Substitutions in a minibinder against Eumeta variegata fatty acid-binding protein 1

The target is fatty acid-binding protein 1 from Eumeta variegata, a member of a family that carries lipids in an internal cavity. The site spans helices, strands and loops, and mixes hydrophobic side chains with polar and charged ones.

Target sequence: MADFAGKLYKYDRSENIEAFLDSINVQGEARAGYINSRPDIKLVNNGDGSFTFDIILGERTISNTFKSGVEFDENMAGIMTTFTVESNKLVQVQKFPSGKVVTITREFSPTELKTVSTVEGWTGSATRYFKAA

Starting minibinder, 72 residues: MSKADAKELLELLEQGLEALINAPDDESFEKAVAELMHNVKEFIYDNPAFLVMANDFFKEVRKLYKERKAKQ

Modelled complex:
């Protein structure tokens, strides 16, 4: 992960995101917002055993600071999330109160970032692609 | 998302709730939805935890709005 830490990855395209949104029952305004978003991504190694995951949308940056393998309540409403850093991969597992489990696997390379979203019990996957700036 | 970011999203949703529930007509309601969606969109991107939260919020608010109008 050290070689990719701090590098900006700019949004490129998505595949099969509508089916993913259906699998988690996201409709209406939230669905449209997600489909139309063009976020940029950065992962920062803080050097103290923690990481900061940045999502950049226009003028706003949304940051999540975590330690690999340590579960926390991500939305202050019972979504129990674990980020795991393995080599060039960042894996985010979200456990919903309903029992639904969403897994987002991010693979970083010198030239691109590939994000794959899956849902326990759903046979498909969705992908978002980003290019190194 | 940090605890600060989650709290900020919840505050934005709460601030918008009054305008949405008490909107006097459909035009005012849709304008308020668009404004709130603009304010919260940056939190819900590529993060199912917040995406589902926002989805459930707008779904419930539209339901309450329709119920209020049906009783007028």
């Amino acid at each position: 992960m050290a070689d990719f830490a701090g590098k900006l990855y700019k949004y490129d395209r998505s595949e099969n995101i509508e089916a993913f949104l259906d699998s988690i029952n996201v409709q209406g305004e939230a669905r449209a917002g997600y489909i139309n978003s063009r976020p940029d991504i950065k992962l920062v190694n803080n050097g103290d055993g923690s990481f900061t995951f940045d999502i950049i949308l226009g003028e706003r940056t949304i940051s999540n600071t975590f330690k690999s393998g340590v579960e926390f309540d991500e939305n202050m409403a019972g979504i129990m999330t674990t980020f795991t850093v393995e080599s060039n991969k960042l894996v985010q597992v979200q456990k919903f109160p309903s029992g639904k489990v969403v897994t987002i696997t991010r693979e970083f390379s010198p030239t691109e970032l590939k994000t794959v979203s899956t849902v326990e019990g759903w046979t498909g996957s969705a992908t978002r692609y980003f290019k190194a700036a | 998302m940090s605890k600060a970011d989650a709290k900020e999203l919840l505050e934005l949703l709460e601030q918008g709730l009054e305008a949405l529930i008490n909107a006097p007509d459909d035009e005012s309601f849709e304008k308020a939805v668009a404004e709130l969606m603009h304010n919260v969109k940056e939190f819900i991107y590529d993060n199912p935890a917040f995406l589902v939260m926002a989805n459930d919020f707008f779904k419930e608010v539209r339901k309450l709005y329709k119920e209020r109008k049906a009783k007028q």

All structures and effects here come from computational assessment of the interface, not from experiment. Each step makes one or more substitutions in the working design, the best binder so far, and is compared with it.

1. Ala6 to Pro changes a residue in the binder's first helix that rests against target Asn75 and Met76. Predicted affinity is essentially unchanged, and alanine stays. Proline touches the same residues, while binder Ser2 and Ala4 gain backbone hydrogen bonds to the target. Proline often disrupts helices, but is probably tolerated this near the start of one.

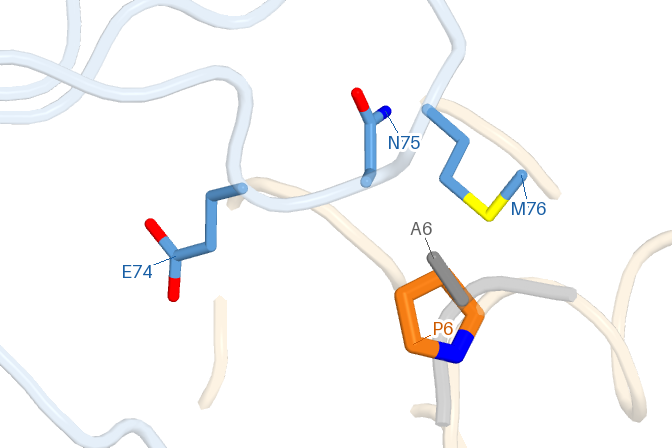
Ala6 to Pro, with the old side chain in gray, the new one in orange, and target Glu74, Asn75 and Met76 in blue. These views use one predicted model apiece and draw its polar contacts as dashes; the description keeps to bonds found in a majority of the models.

2. Asn55 to Leu and Arg62 to Tyr alter the third helix. Asn55 hydrogen bonds to the backbone of target Asn25 and Gln27 and touches Val26, while Arg62 forms a salt bridge with target Glu29. The pair underperforms badly in silico and is dropped. The variant cannot be placed reliably on the target. Leucine's side chain cannot hydrogen bond and tyrosine lacks a positive charge, so either could be responsible.

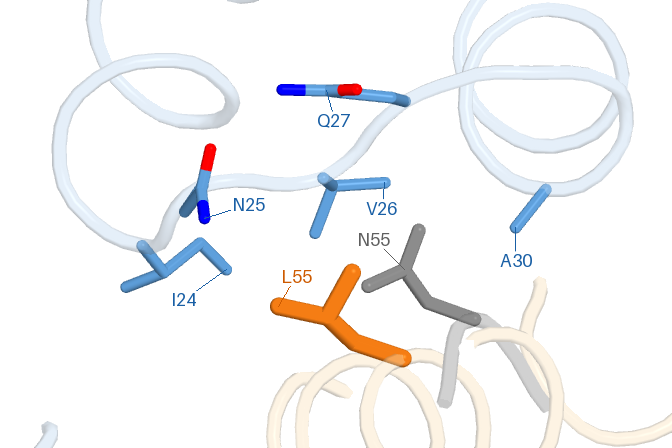
Asn55 to Leu beside target Asn25, Val26 and Gln27.

3. Ala49 to Phe enlarges a third-helix residue that touches only target Ile79. Predicted affinity increases greatly, and Phe49 enters the working design. The ring lies against target Ile79, Phe96 and Pro97, and a backbone hydrogen bond links the residue to target Gln94. The aromatic side chain likely fills hydrophobic space that a methyl group leaves empty.

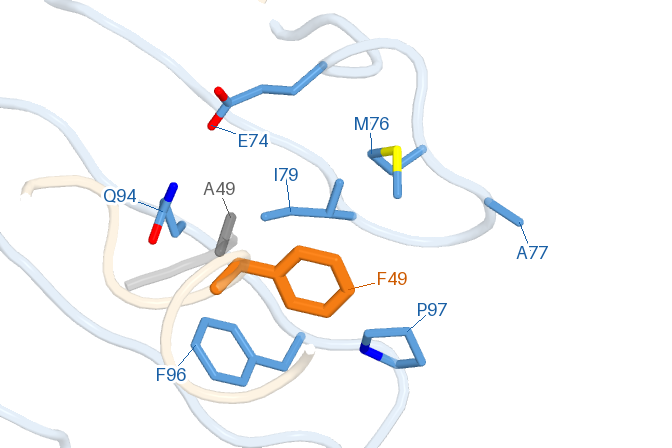
Ala49 to Phe among target Ile79, Gln94, Phe96 and Pro97.

4. Phe43 to Pro replaces a second-helix residue leaning on target Arg60, and Phe49 to Ala removes the ring beside target Ile79, Phe96 and Pro97. The variant comes out far behind in the prediction and is discarded. No trustworthy pose emerges. Since the starting design docks with Ala49, proline probably adds damage of its own by distorting the helix.

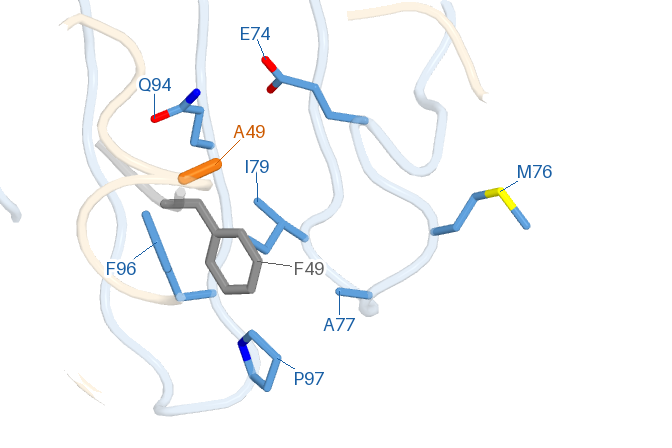
Phe49 to Ala with target Ile79, Gln94, Phe96 and Pro97.

5. Asn55 to Leu is paired with Phe58 to His. Asn55 hydrogen bonds to the backbone of target Asn25, Gln27 and Gly28, and Phe58, about a turn along the helix, contacts target Glu29. Together they are predicted to weaken binding sharply, so neither is kept. The placement is too uncertain to read contacts from. Two setbacks involving Leu55 suggest that the asparagine's hydrogen bonds matter, although neither isolates it.

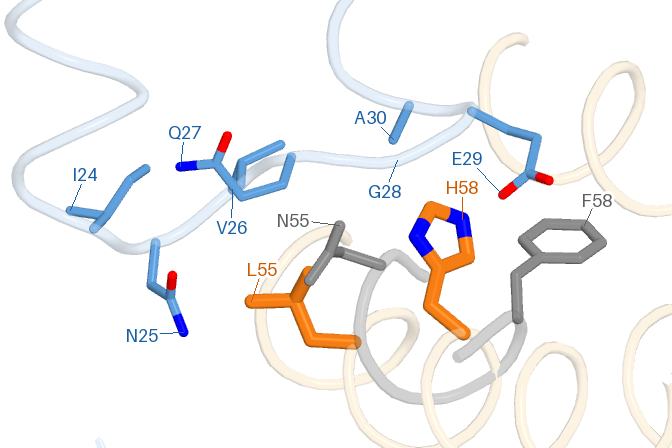
Asn55 to Leu and Phe58 to His, with the variant laid onto the earlier design's pose beside target Ile24 through Ala30.

6. Lys41 to Glu reverses a second-helix charge that grazes target Leu57, while Phe49 to Leu replaces the ring against target Ile79, Phe96 and Pro97. Predicted affinity decreases steeply, and the working design stands. There is no dependable model of this complex. Leucine may be a poor stand-in for a flat ring, but the charge reversal could equally be the cause.

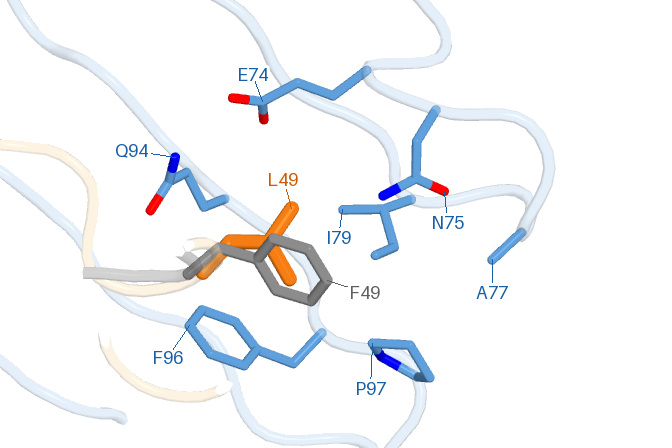
Phe49 to Leu near target Ile79, Gln94, Phe96 and Pro97.

7. Tyr45 to Leu and Asp46 to Glu change the end of the second helix and the following loop. Tyr45 contacts target Ala30, Gly33, Tyr34 and Ser37; Asp46 meets target Pro39 and Ile55 and forms a salt bridge with Arg128. This variant outperforms the working design in silico, and both substitutions carry forward. Leu45 touches target Gly33, while Glu46 keeps the aspartate's contacts and adds a hydrogen bond to target Ser37. The longer acid may reach its polar partners more easily, or the smaller neighbour may relieve crowding.

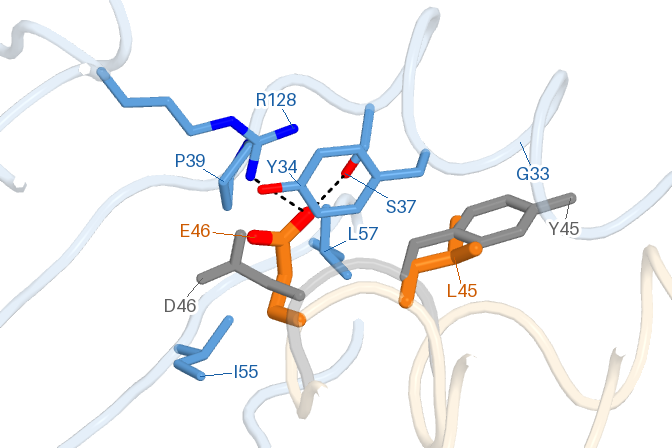
Tyr45 to Leu and Asp46 to Glu with target Gly33, Tyr34, Ser37, Pro39, Ile55 and Arg128.

8. Met1 to Gln alters the binder's first residue, which has backbone hydrogen bonds with target Asn64, Glu74 and Asn75. A large decrease in predicted affinity follows, so methionine remains. Gln1 finds no lasting partner, and the bond between binder Glu46 and target Ser37 also disappears. Because the bonds lost at position 1 involve backbone, the side chain may act indirectly, by shifting how the terminus sits.

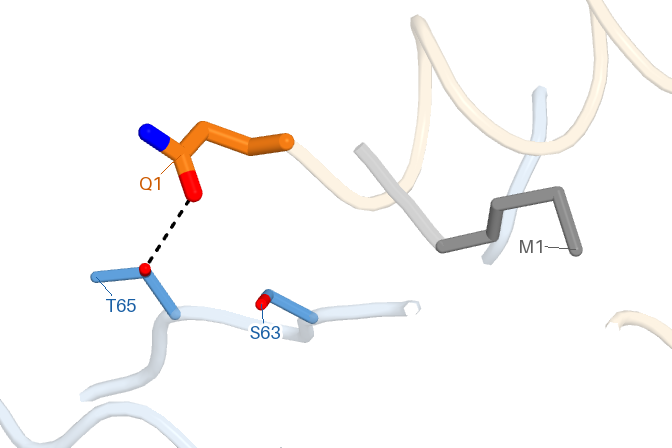
Met1 to Gln, with the old binder laid onto the new pose near target Ser63 and Thr65.

9. Ala6 to Tyr comes with Glu42 to Val. Ala6 touches target Asn75, and Glu42, in the second helix, lies against target Leu57 and Arg60. The pair comes out ahead in the prediction and joins the working design. Tyr6 still meets Asn75, while Val42 keeps the glutamate's neighbours and adds target Ile62. Valine plausibly suits this largely hydrophobic strand surface, though its contribution cannot be separated from the tyrosine's.

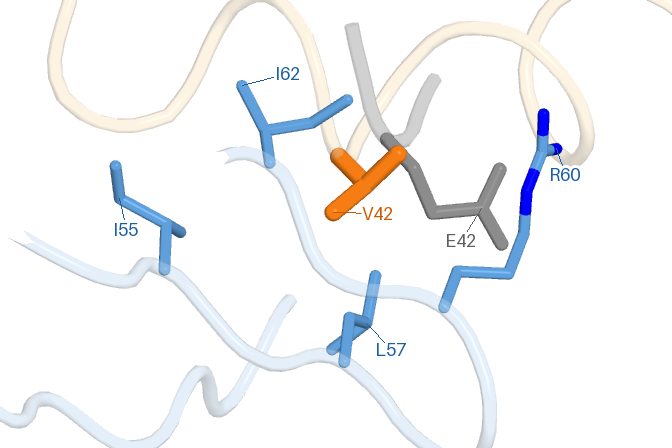
Glu42 to Val against target Ile55, Leu57, Arg60 and Ile62.

10. Lys3 to Asn changes a first-helix residue that just brushes target Asn75, and Phe49 to Ala trims the side chain against target Ile79 and Phe96. The combination is predicted to weaken binding and is set aside. Both new residues retain their predecessors' partners, but neighbouring binder Pro48 loses target Phe96. Alanine presumably buries less surface than phenylalanine, even when it touches the same residues.

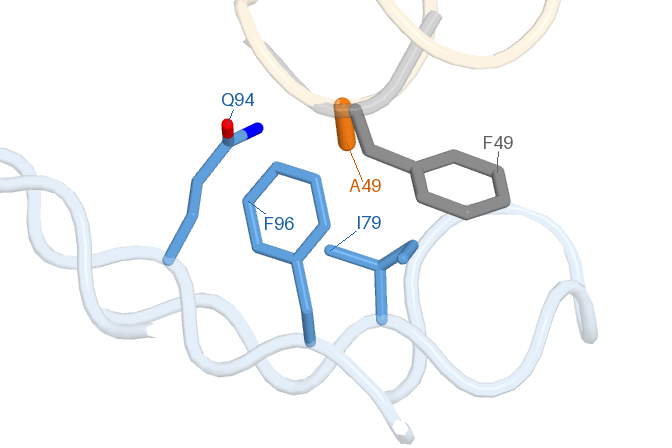
Phe49 to Ala beside target Ile79, Gln94 and Phe96.

11. Phe49 to Ala is now made alone, at a residue that contacts target Ile79 and Phe96 and has a backbone hydrogen bond with Gln94. It underperforms by a wide margin in silico, and Phe49 stays. Ala49 keeps only Ile79, which supports the idea that the ring anchors this region. The milder loss in step 10 hints that Asn3 compensates, though its faint contact does not explain how.

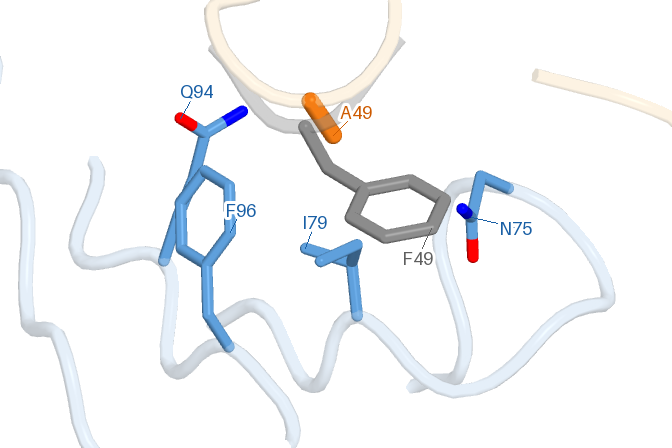
Phe49 to Ala with target Asn75, Ile79, Gln94 and Phe96.

12. Met1 to Gln returns alongside Leu36 to Val. Met1 has backbone hydrogen bonds with target Asn64, Glu74 and Asn75, whereas Leu36, in the second helix, has no consistent target partner. The prediction is about level, and neither is adopted. Gln1 only skims target Asn64 and Thr65, and Val36 stays off the interface. The contacts do not explain the contrast with step 8; the cost of losing Met1 apparently depends on the rest of the sequence.

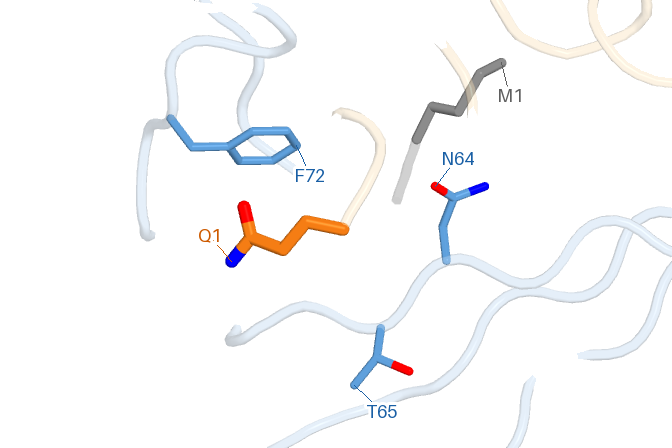
Met1 to Gln, with the old binder laid onto the new pose near target Asn64, Thr65 and Phe72.

13. Met53 to Lys puts a charge at a third-helix position with no stable target contact in the working design. Predicted affinity hardly moves, and methionine is retained. Lysine does not engage the target either, which probably accounts for the tolerance.

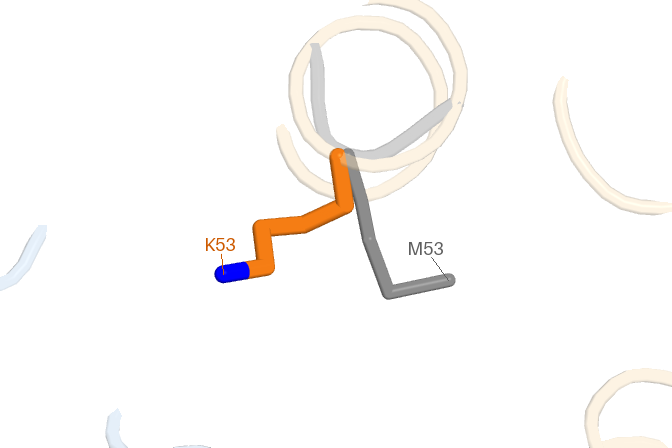
Met53 to Lys, with no target residue close enough to draw.

14. Gln15 to Glu changes a first-helix residue away from the interface. The variant performs about the same in silico and is not carried forward. Glutamate is similar in size and finds no target partner, so its charge likely has little to act on.

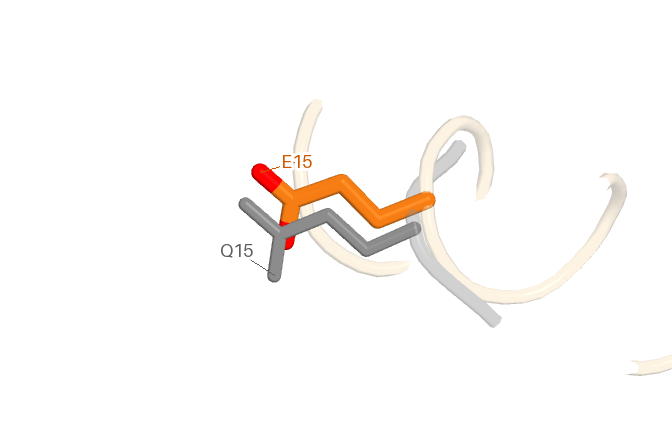
Gln15 to Glu, with no target residue near enough to show.

15. Asn39 to Leu replaces a polar second-helix residue that has no regular contact with the target. The two designs come out roughly even in the prediction, and asparagine stays. Leu39 makes no lasting contact either, although binder Met1 gains one with target Ile62. Added hydrophobicity seems to offer little without a surface to cover.

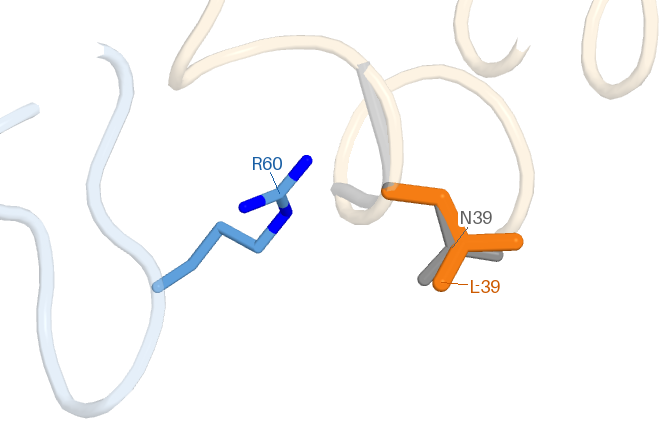
Asn39 to Leu near target Arg60.

16. Ser28 to Thr and Phe43 to Pro both fall in the second helix, where Ser28 is off the interface and Phe43 touches target Ile62. Predicted affinity decreases greatly, and both are rejected. Thr28 remains unengaged, while Pro43 meets target Ile55, Leu57, Arg60 and Ile62. However, binder Leu45 loses target Ser37 and Pro39, and binder Met37 loses target Ala30. Proline lacks the amide hydrogen that a helix uses, so distortion is plausible, as in step 4, though Thr28 may contribute.

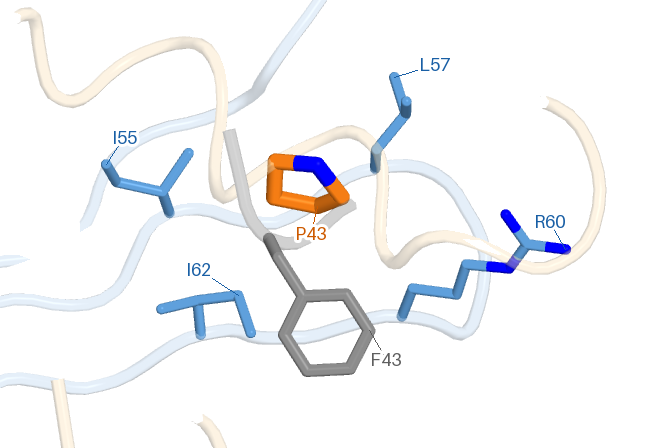
Phe43 to Pro, with the old binder laid onto the new pose beside target Ile55, Leu57, Arg60 and Ile62.

The best design overall is the one from step 9, carrying Ala6 to Tyr, Glu42 to Val, Tyr45 to Leu, Asp46 to Glu and Ala49 to Phe. It far outperforms the starting design in silico, and its interface is modelled with confidence.

Final sequence: MSKADYKELLELLEQGLEALINAPDDESFEKAVAELMHNVKVFILENPFFLVMANDFFKEVRKLYKERKAKQ

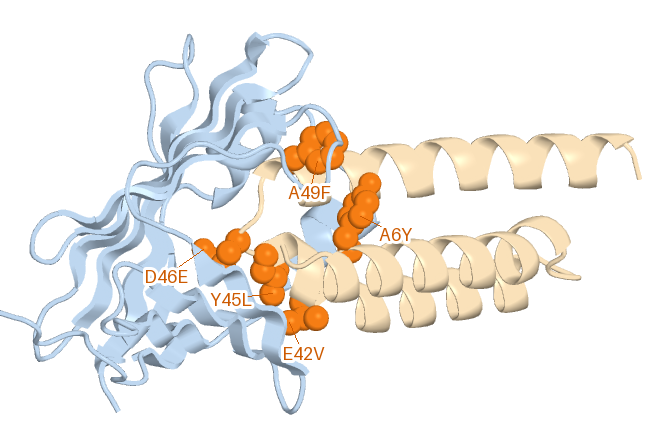
The whole final complex, with the target in pale blue, the binder in pale orange and the side chains that differ from the start as orange spheres.

Against this target, the predictions most clearly favor phenylalanine at binder position 49, beside target Ile79 and Phe96. It is the only gain traced to a single substitution. Binder Pro48, Leu51 and Val52 extend the hydrophobic surface around it.

They also favor an acid at position 46 with aliphatic residues nearby, although these gains come from paired substitutions. In the final model, binder Glu46 reaches past target Ile41, Phe53 and Ile55 to form salt bridges with Arg106 and Arg128. Binder Leu45 meets target Tyr34, Ser37, Pro39 and Leu57, and binder Val42, introduced together with Tyr6, covers target Leu57, Arg60 and Ile62.

Along the third helix, the favored designs keep Asn55 to hydrogen bond with the target's loop backbone, with Phe58 and the positive Arg62 against target Glu29. The predictions argue against shrinking Phe49 and, less directly, against proline at 43, leucine at 55 and glutamate at 41. Replacing Met1 carries a risk that depends on context, while the substitutions tried off the interface at 15, 39 and 53 make little predicted difference.